Target, an HNH endonuclease from Desulfovibrio: MTIDDLTIGMEINNDTLCEIFGCSSQGGMRRSKRTNTLVLVSNRVVSTYSDDWDGDTLLYTGMGQKGDQSLTFAQNKTLAESNSNGVTVHLFEVHQRKVYTYCGVVKLVKEPYPSVQEDATGEKRKVYIFPVRPIAS

Starting nanobody, numbered sequentially along the chain: ELQLVESGGGLVQAGGSLTVSCAASGFSVRYGDMGWSRQAPGKERELVAYIIFAGVAYYEDTVKGRFTISRDNAKNTLYLQMNSLKPEDTAMYYCARISLRPGGKTYWGQGTQVTVSG

In silico complex, binder last:
């Protein structure tokens, strides 16, 4: 199974996702140089992040579970530069444990901006919000 | 301004069927999580079904196999088809644009009453 076999609404497990994209099995942002992609995982079951939809745009919280996040750290930088770095961004949502629902390709549509959110222990910290919009398919 | 208007509620005999509708304006029902909650007199409001951006539906256990949530993106309308209705399904049914995570904001309609007799 390849990326071209994915359709919006298709449910796959984590191992299949990692095989398709050639990415890590963990984390909310998963880079793959093999497929030149970034996978975003929005987990609605178990997550310290507060992603939400604002109209047609998903307000995606950057990576970093503790302390202030940085736009120059790891895949936060990849996503922040995704309109110019040639990386295709794919979205999955998790609404049931171990089930990854494909949501298609997304595009960053506004500059990332800082916000305050609590981590899993209730400590407030700076996060970055990445406004991403699904591309119609 | 976000607006959700429910319709189609009424009185139905136990074992019967009913479909309720929710017309949305100010946003598209395609994006985000759309759902139906219900509240019986003196009880807490409870989520019974929701549909996500990708079109996959989720149900509370007590309604699985009897209720079907769907949406019509062209009409910007959300539906709940309710079959094999029981007296315990009697409630005010609310359409919602929901958040499933802490601190998220949910937008509600005014509700439509479903009463199951017999």
């Amino acid at each position: 199974m390849t990326i071209d076999d994915l359709t919006i609404g298709m449910e796959i497990n984590n191992d299949t996702l990692c095989e398709i994209f050639g990415c890590s099995s963990q984390g909310g942002m998963r880079r793959s140089k093999r497929t030149n992609t970034l996978v975003l995982v929005s987990n609605r079951v178990v997550s310290t992040y507060s992603d939400d939809w604002d109209g047609d745009t998903l307000l995606y919280t950057g990576m970093g579970q503790k302390g202030d996040q940085s736009l120059t750290f790891a895949q936060n930088k990849t996503l922040a530069e995704s309109n110019s770095n040639g990386v295709t961004v794919h979205l999955f949502e998790v609404h049931q444990r171990k089930v990854y629902t494909y949501c298609g390709v997304v595009k960053l549509v506004k500059e990332p901006y800082p916000s305050v959110q609590e981590d899993a222990t209730g400590e407030k910290r700076k996060v970055y919000i990445f406004p991403v919009r699904p591309i119609a398919s | 301004e976000l607006q959700l208007v429910e319709s189609g509620g009424g009185l139905v005999q136990a074992g019967g069927s009913l479909t309720v509708s929710c017309a949305a304006s100010g946003f598209s029902v395609r994006y985000g999580d759309m759902g139906w909650s219900r509240q019986a007199p003196g009880k807490e409001r409870e989520l019974v079904a929701y549909i996500i951006f990708a079109g996959v539906a989720y149900y509370e256990d007590t309604v699985k196999g009897r209720f079907t949530i769907s949406r019509d993106n062209a009409k910007n309308t959300l539906y709940l088809q309710m079959n094999s209705l029981k007296p315990e399904d009697t409630a005010m049914y609310y359409c919602a644009r929901i958040s499933l995570r802490p601190g998220g904001k949910t937008y509600w309609g005014q509700g439509t009453q479903v009463t199951v007799s017999g």

All structures, and all gains, losses and ties in binding, were computed rather than measured.

## Candidate 1: R97V and R101V

The first candidate combined R97V and R101V, and was predicted to be a far looser binder than the starting design. Both CDR3 arginines had formed salt bridges with target D52, and binder R97 had also hydrogen-bonded to the backbone of target W53. Valine side chains can do neither, which may explain why no reliable complex emerged.

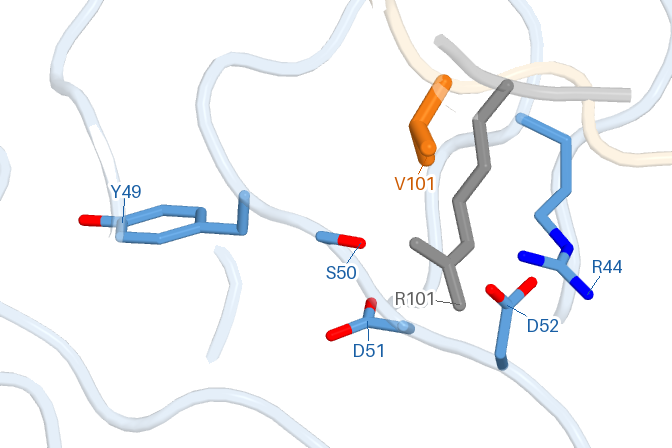
R101V beside target R44, S50 and D52, with the old side chain gray, the new one orange and target residues blue. These views use one predicted model apiece and draw its polar contacts as dashes; a bond that most other predictions lack is treated as absent in the text.

## Candidate 2: G32N and R101H

Predicted affinity after G32N and R101H was sharply reduced. Binder G32 in CDR1 had only grazed target W53, while R101 had rested against target S50 and paired with D52. The shorter, mostly neutral histidine would probably lose that charge pairing, but the variant's placement was uncertain and neither substitution was tested alone.

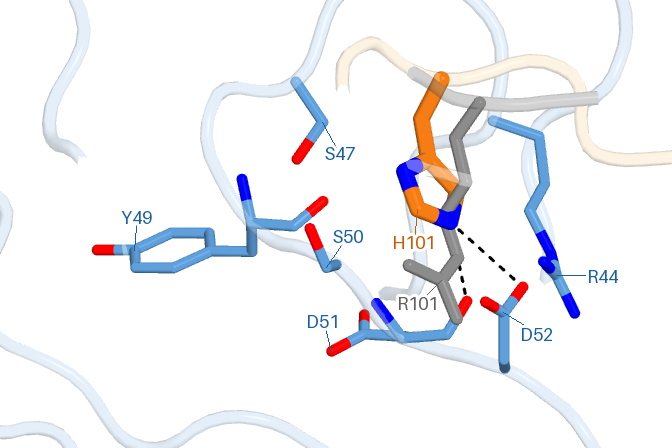
R101H near target R44, S50 and D52.

## Candidate 3: Y31L and R97K

The Y31L and R97K variant lost much of its predicted affinity. Binder Y31 in CDR1 had lain against target W53, G55 and D56. Leucine removed its aromatic ring, and lysine kept the charge of R97 without its branched hydrogen-bonding group. With no dependable binding geometry, the cause stayed unresolved.

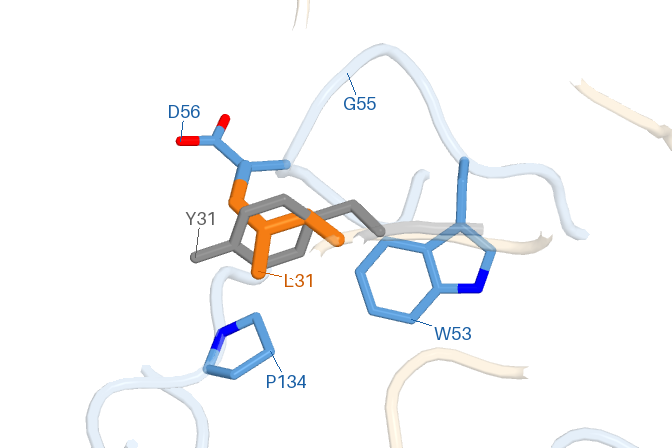
Y31L near target W53, G55, D56 and P134.

## Candidate 4: I52Y

Engineered into the starting design, I52Y greatly loosened predicted binding. This CDR2 isoleucine had sat against target H95 and T101. The variant could not be placed reliably, perhaps because a tyrosine ring was too bulky for that space.

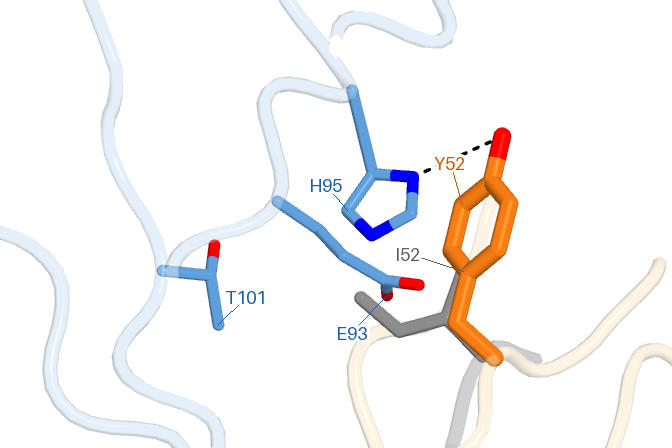
I52Y beside target E93, H95 and T101.

## Candidate 5: D33Y

D33Y was evaluated next, and gave a tighter predicted binder than the starting design. The CDR1 aspartate had formed a salt bridge with target R44, but lay near the like-charged E93. Tyrosine gave up the bridge, hydrogen-bonded to target E93 and packed against W53, E93 and H95. Binder V56 also gained contact with target T101. Replacing repulsion with packing and a hydrogen bond probably outweighed the lost bridge. This became the running best.

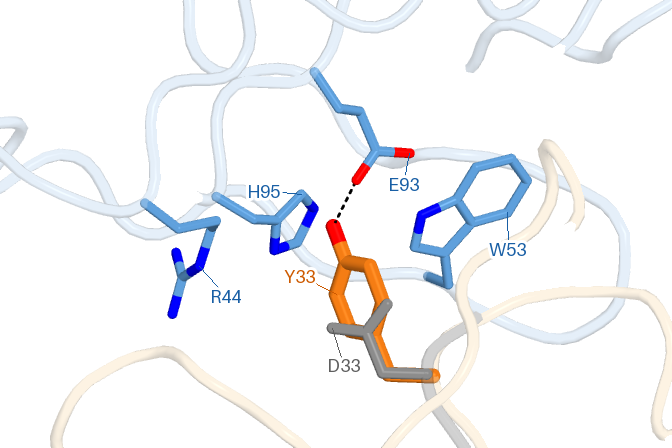
D33Y among target R44, W53, E93 and H95.

## Candidate 6: G32E and Y58G

Modelled affinity after G32E and Y58G fell steeply. Binder Y58 in CDR2 had contacted target H95 and Q96 and hydrogen-bonded to target T101. Glycine removed that side chain, while glutamate added bulk and charge at binder position 32, near target W53. Either could have hurt, and no trustworthy complex was obtained.

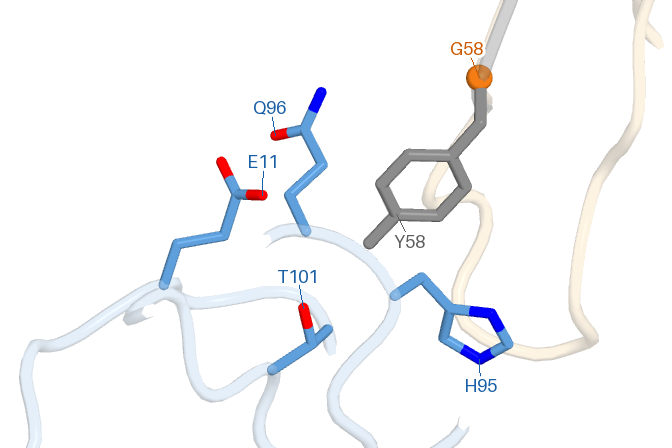
Y58G, laid onto the earlier design's pose, near target E11, H95, Q96 and T101.

## Candidate 7: L100F and R101T

The L100F and R101T variant gained predicted affinity and became the running best. In CDR3, phenylalanine met target R44 as leucine had, possibly benefiting from the attraction between an aromatic ring and a cation. Threonine stayed against target S50 and D52, replacing the salt bridge to D52 with a hydrogen bond. The credit could not be divided, but arginine at binder position 101 was evidently dispensable here.

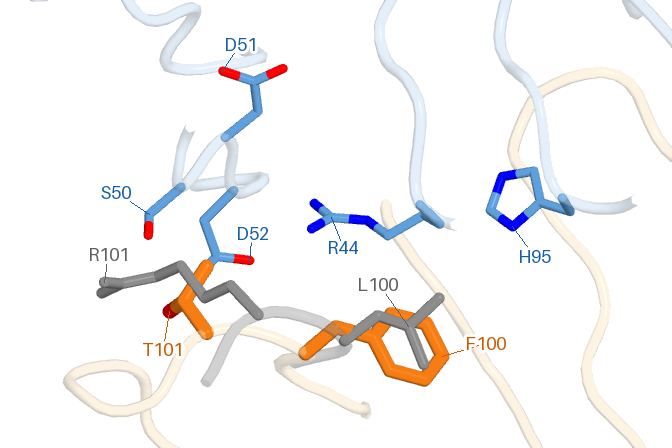
R101T and L100F near target R44, S50 and D52.

## Candidate 8: Y31N and G32I

Introduced into the running best, Y31N and G32I loosened computed binding severely. Binder N31 kept contact with target D56 but lost the tyrosine's packing on W53, and binder I32 merely brushed target G55. Losing the ring was a plausible cause, as was straining CDR1 by replacing its flexible glycine.

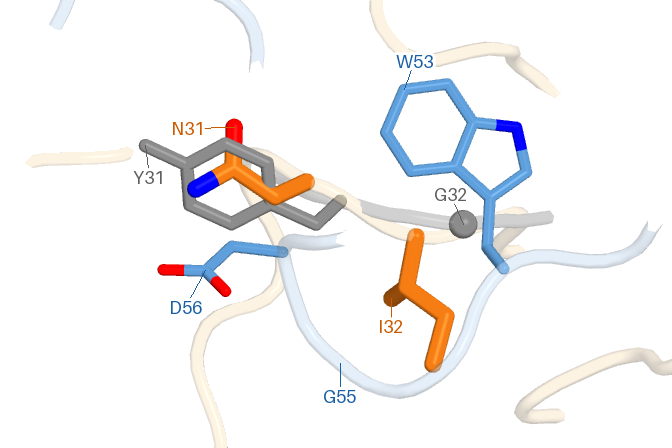
Y31N and G32I beside target W53, G55 and D56.

## Candidate 9: R30T

This candidate carried R30T, and was predicted to bind about as tightly as the running best. Neither side chain at this CDR1 position made lasting contact with the target, which probably explained the tie. The substitution was not carried forward.

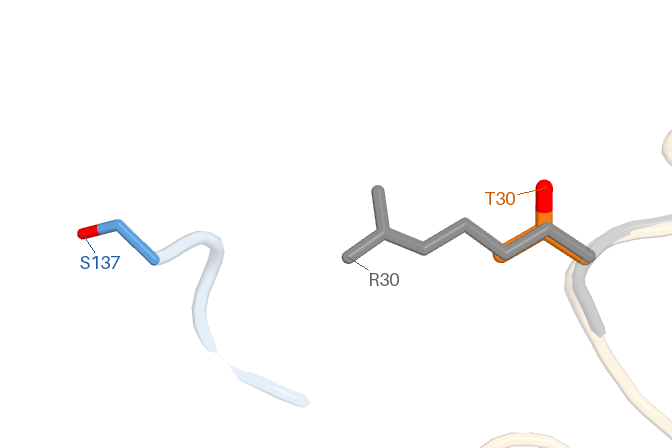
R30T with target S137.

## Candidate 10: I52V and Y58A

Expected affinity after I52V and Y58A was greatly reduced. Binder I52 had reached target E93, H95 and T101, whereas the smaller valine reached only H95. Alanine kept none of binder Y58's contacts. Binder Y50 also lost its hold on target H95, and binder Y33 its packing on target E93, suggesting that the two truncations unsettled the surrounding patch.

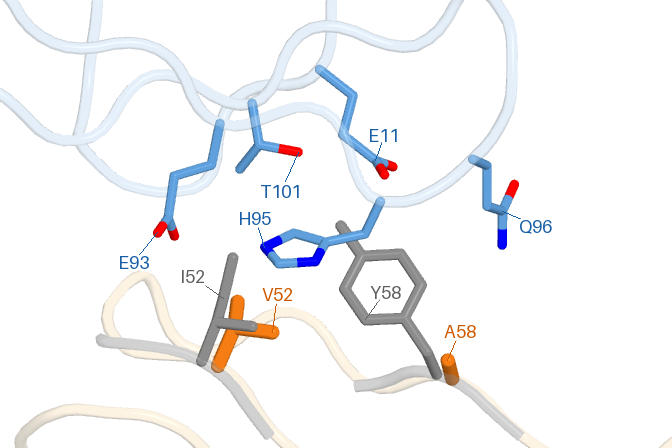
I52V and Y58A near target E93, H95, Q96 and T101.

## Candidate 11: I52Q and F53M

The I52Q and F53M variant suffered a large loss of predicted affinity. Glutamine hydrogen-bonded to target E93 and still met H95, but no longer packed against target E93 or T101. Methionine retained the phenylalanine's partners, target W53, C103 and P134. Elsewhere, binder T101 traded its hydrogen bond to target D52 for one to the D51 backbone. Poorer hydrophobic packing across CDR2 may have been responsible.

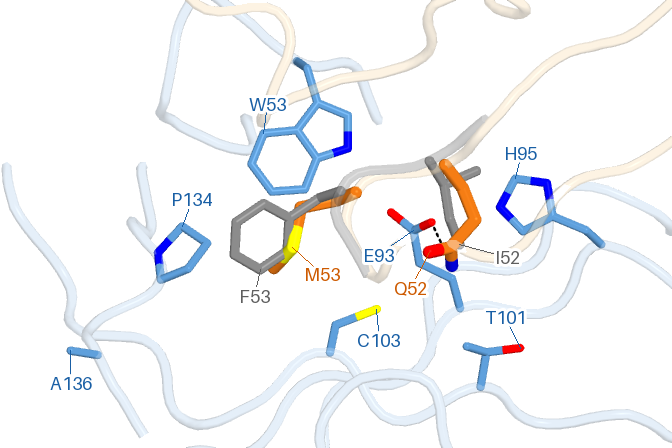
F53M and I52Q among target W53, E93, H95, T101, C103 and P134.

## Candidate 12: Y33H and R97S

Built into the running best, Y33H and R97S loosened modelled binding. Histidine preserved the hydrogen bond to target E93 and contact with H95, but lost the tyrosine's hydrogen bond to target W53 and its packing on W53 and E93. Serine lost the bond that binder R97 had by then formed with the target G55 backbone. Both replacements may have been too short.

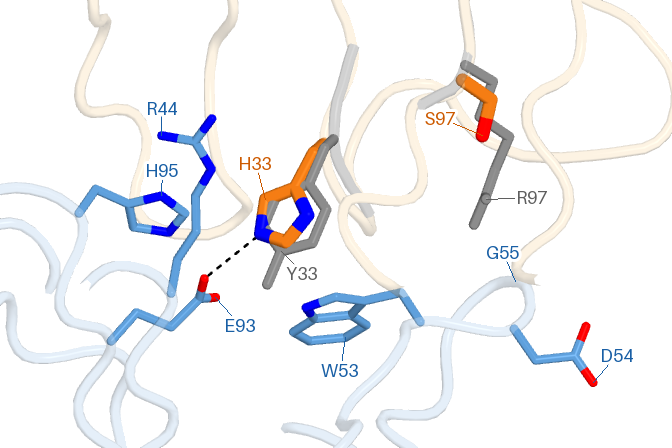
Y33H and R97S near target W53, G55, E93 and H95.

## Candidate 13: F53Y and T101K

F53Y and T101K were evaluated together, and the result was predicted to bind more tightly than the running best, which it replaced. Binder Y53 still lay against target W53, C103 and P134. Binder K101 stayed against target S50 and D52, without threonine's hydrogen bond. A positive charge near that aspartate might have helped, but no salt bridge appeared and the contacts did not explain the gain.

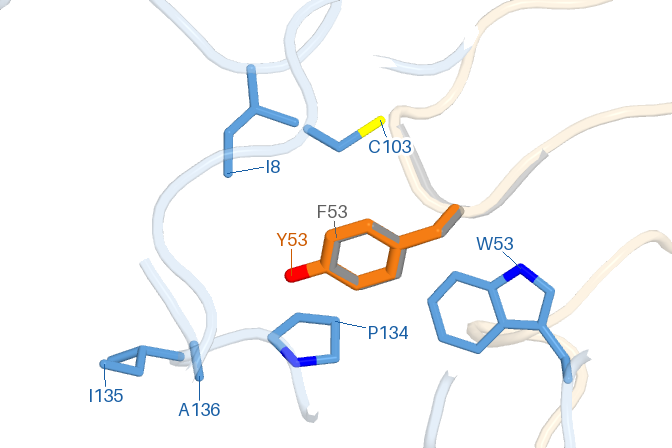
F53Y near target W53, C103 and P134.

## Candidate 14: I52Q and R97N

Computed affinity after I52Q and R97N dropped sharply. Glutamine again exchanged packing on target E93 and T101 for a hydrogen bond to E93, and binder V56 and Y58 lost their links to target T101. Binder R97 had only skimmed the target in the running best, and asparagine made no stable contact. That pointed toward I52Q, without isolating it.

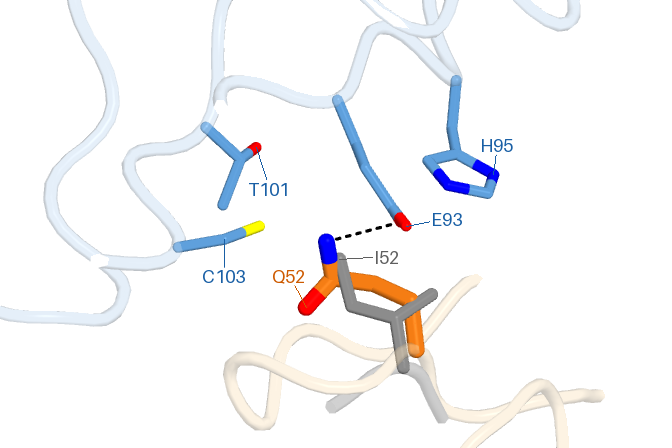
I52Q beside target E93, H95, T101 and C103.

## Candidate 15: Y31L and P102S

The Y31L and P102S variant lost a great deal of predicted affinity. Leucine settled against target G55 and D56, abandoning the tyrosine's contact with W53. In CDR3, serine swapped proline's glancing contact with target S50 for one with Y49. Lost aromatic packing, a more flexible CDR3, or both could have contributed.

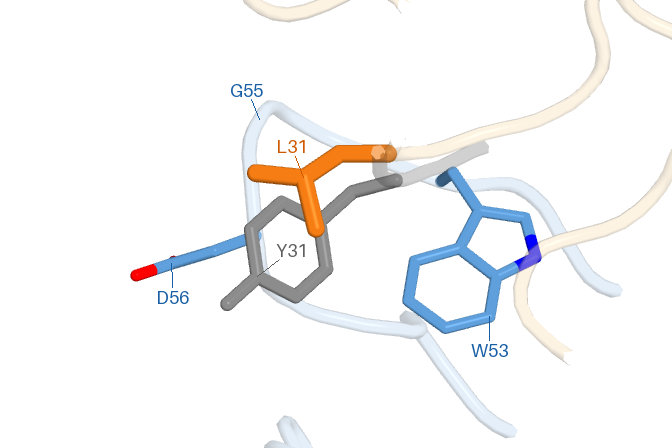
Y31L beside target W53, G55 and D56.

## What the predictions favored

Candidate 13 was the overall best, with far stronger predicted binding than the start and a confidently modelled interface. It differed from the start by D33Y, F53Y, L100F and R101K.

Its sequence: ELQLVESGGGLVQAGGSLTVSCAASGFSVRYGYMGWSRQAPGKERELVAYIIYAGVAYYEDTVKGRFTISRDNAKNTLYLQMNSLKPEDTAMYYCARISFKPGGKTYWGQGTQVTVSG

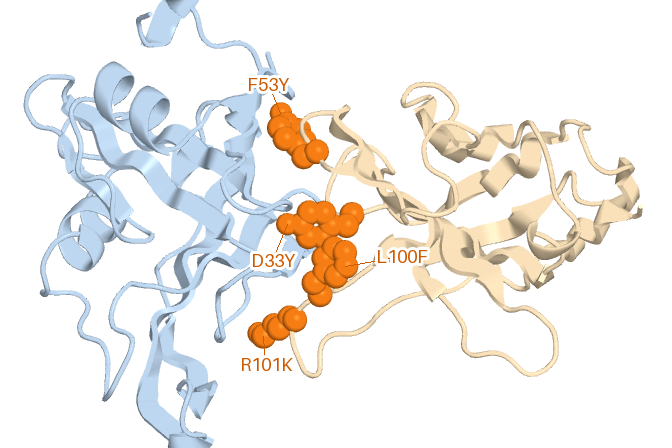
The whole final complex, with the target pale blue, the binder pale orange and side chains that differ from the start as orange spheres.

The predictions favored aromatic packing around target W53 and H95, supported by hydrogen bonds. Binder Y31, Y33 and Y53 gathered on target W53, with Y33 also bonding to target E93. Binder Y50 and Y58 lay against target H95, and I52 and V56 supplied aliphatic packing on target T101. In CDR3, the favored combination placed F100 against target R44, with polar S99 and positive K101 beside target D52.

The predictions argued against an acid at binder position 33 and a bulky ring at 52. Smaller or polar residues at 52, loss of the rings at 31 or 58, and replacement of G32 or R97 also accompanied weaker predicted binding, though only paired substitutions tested them.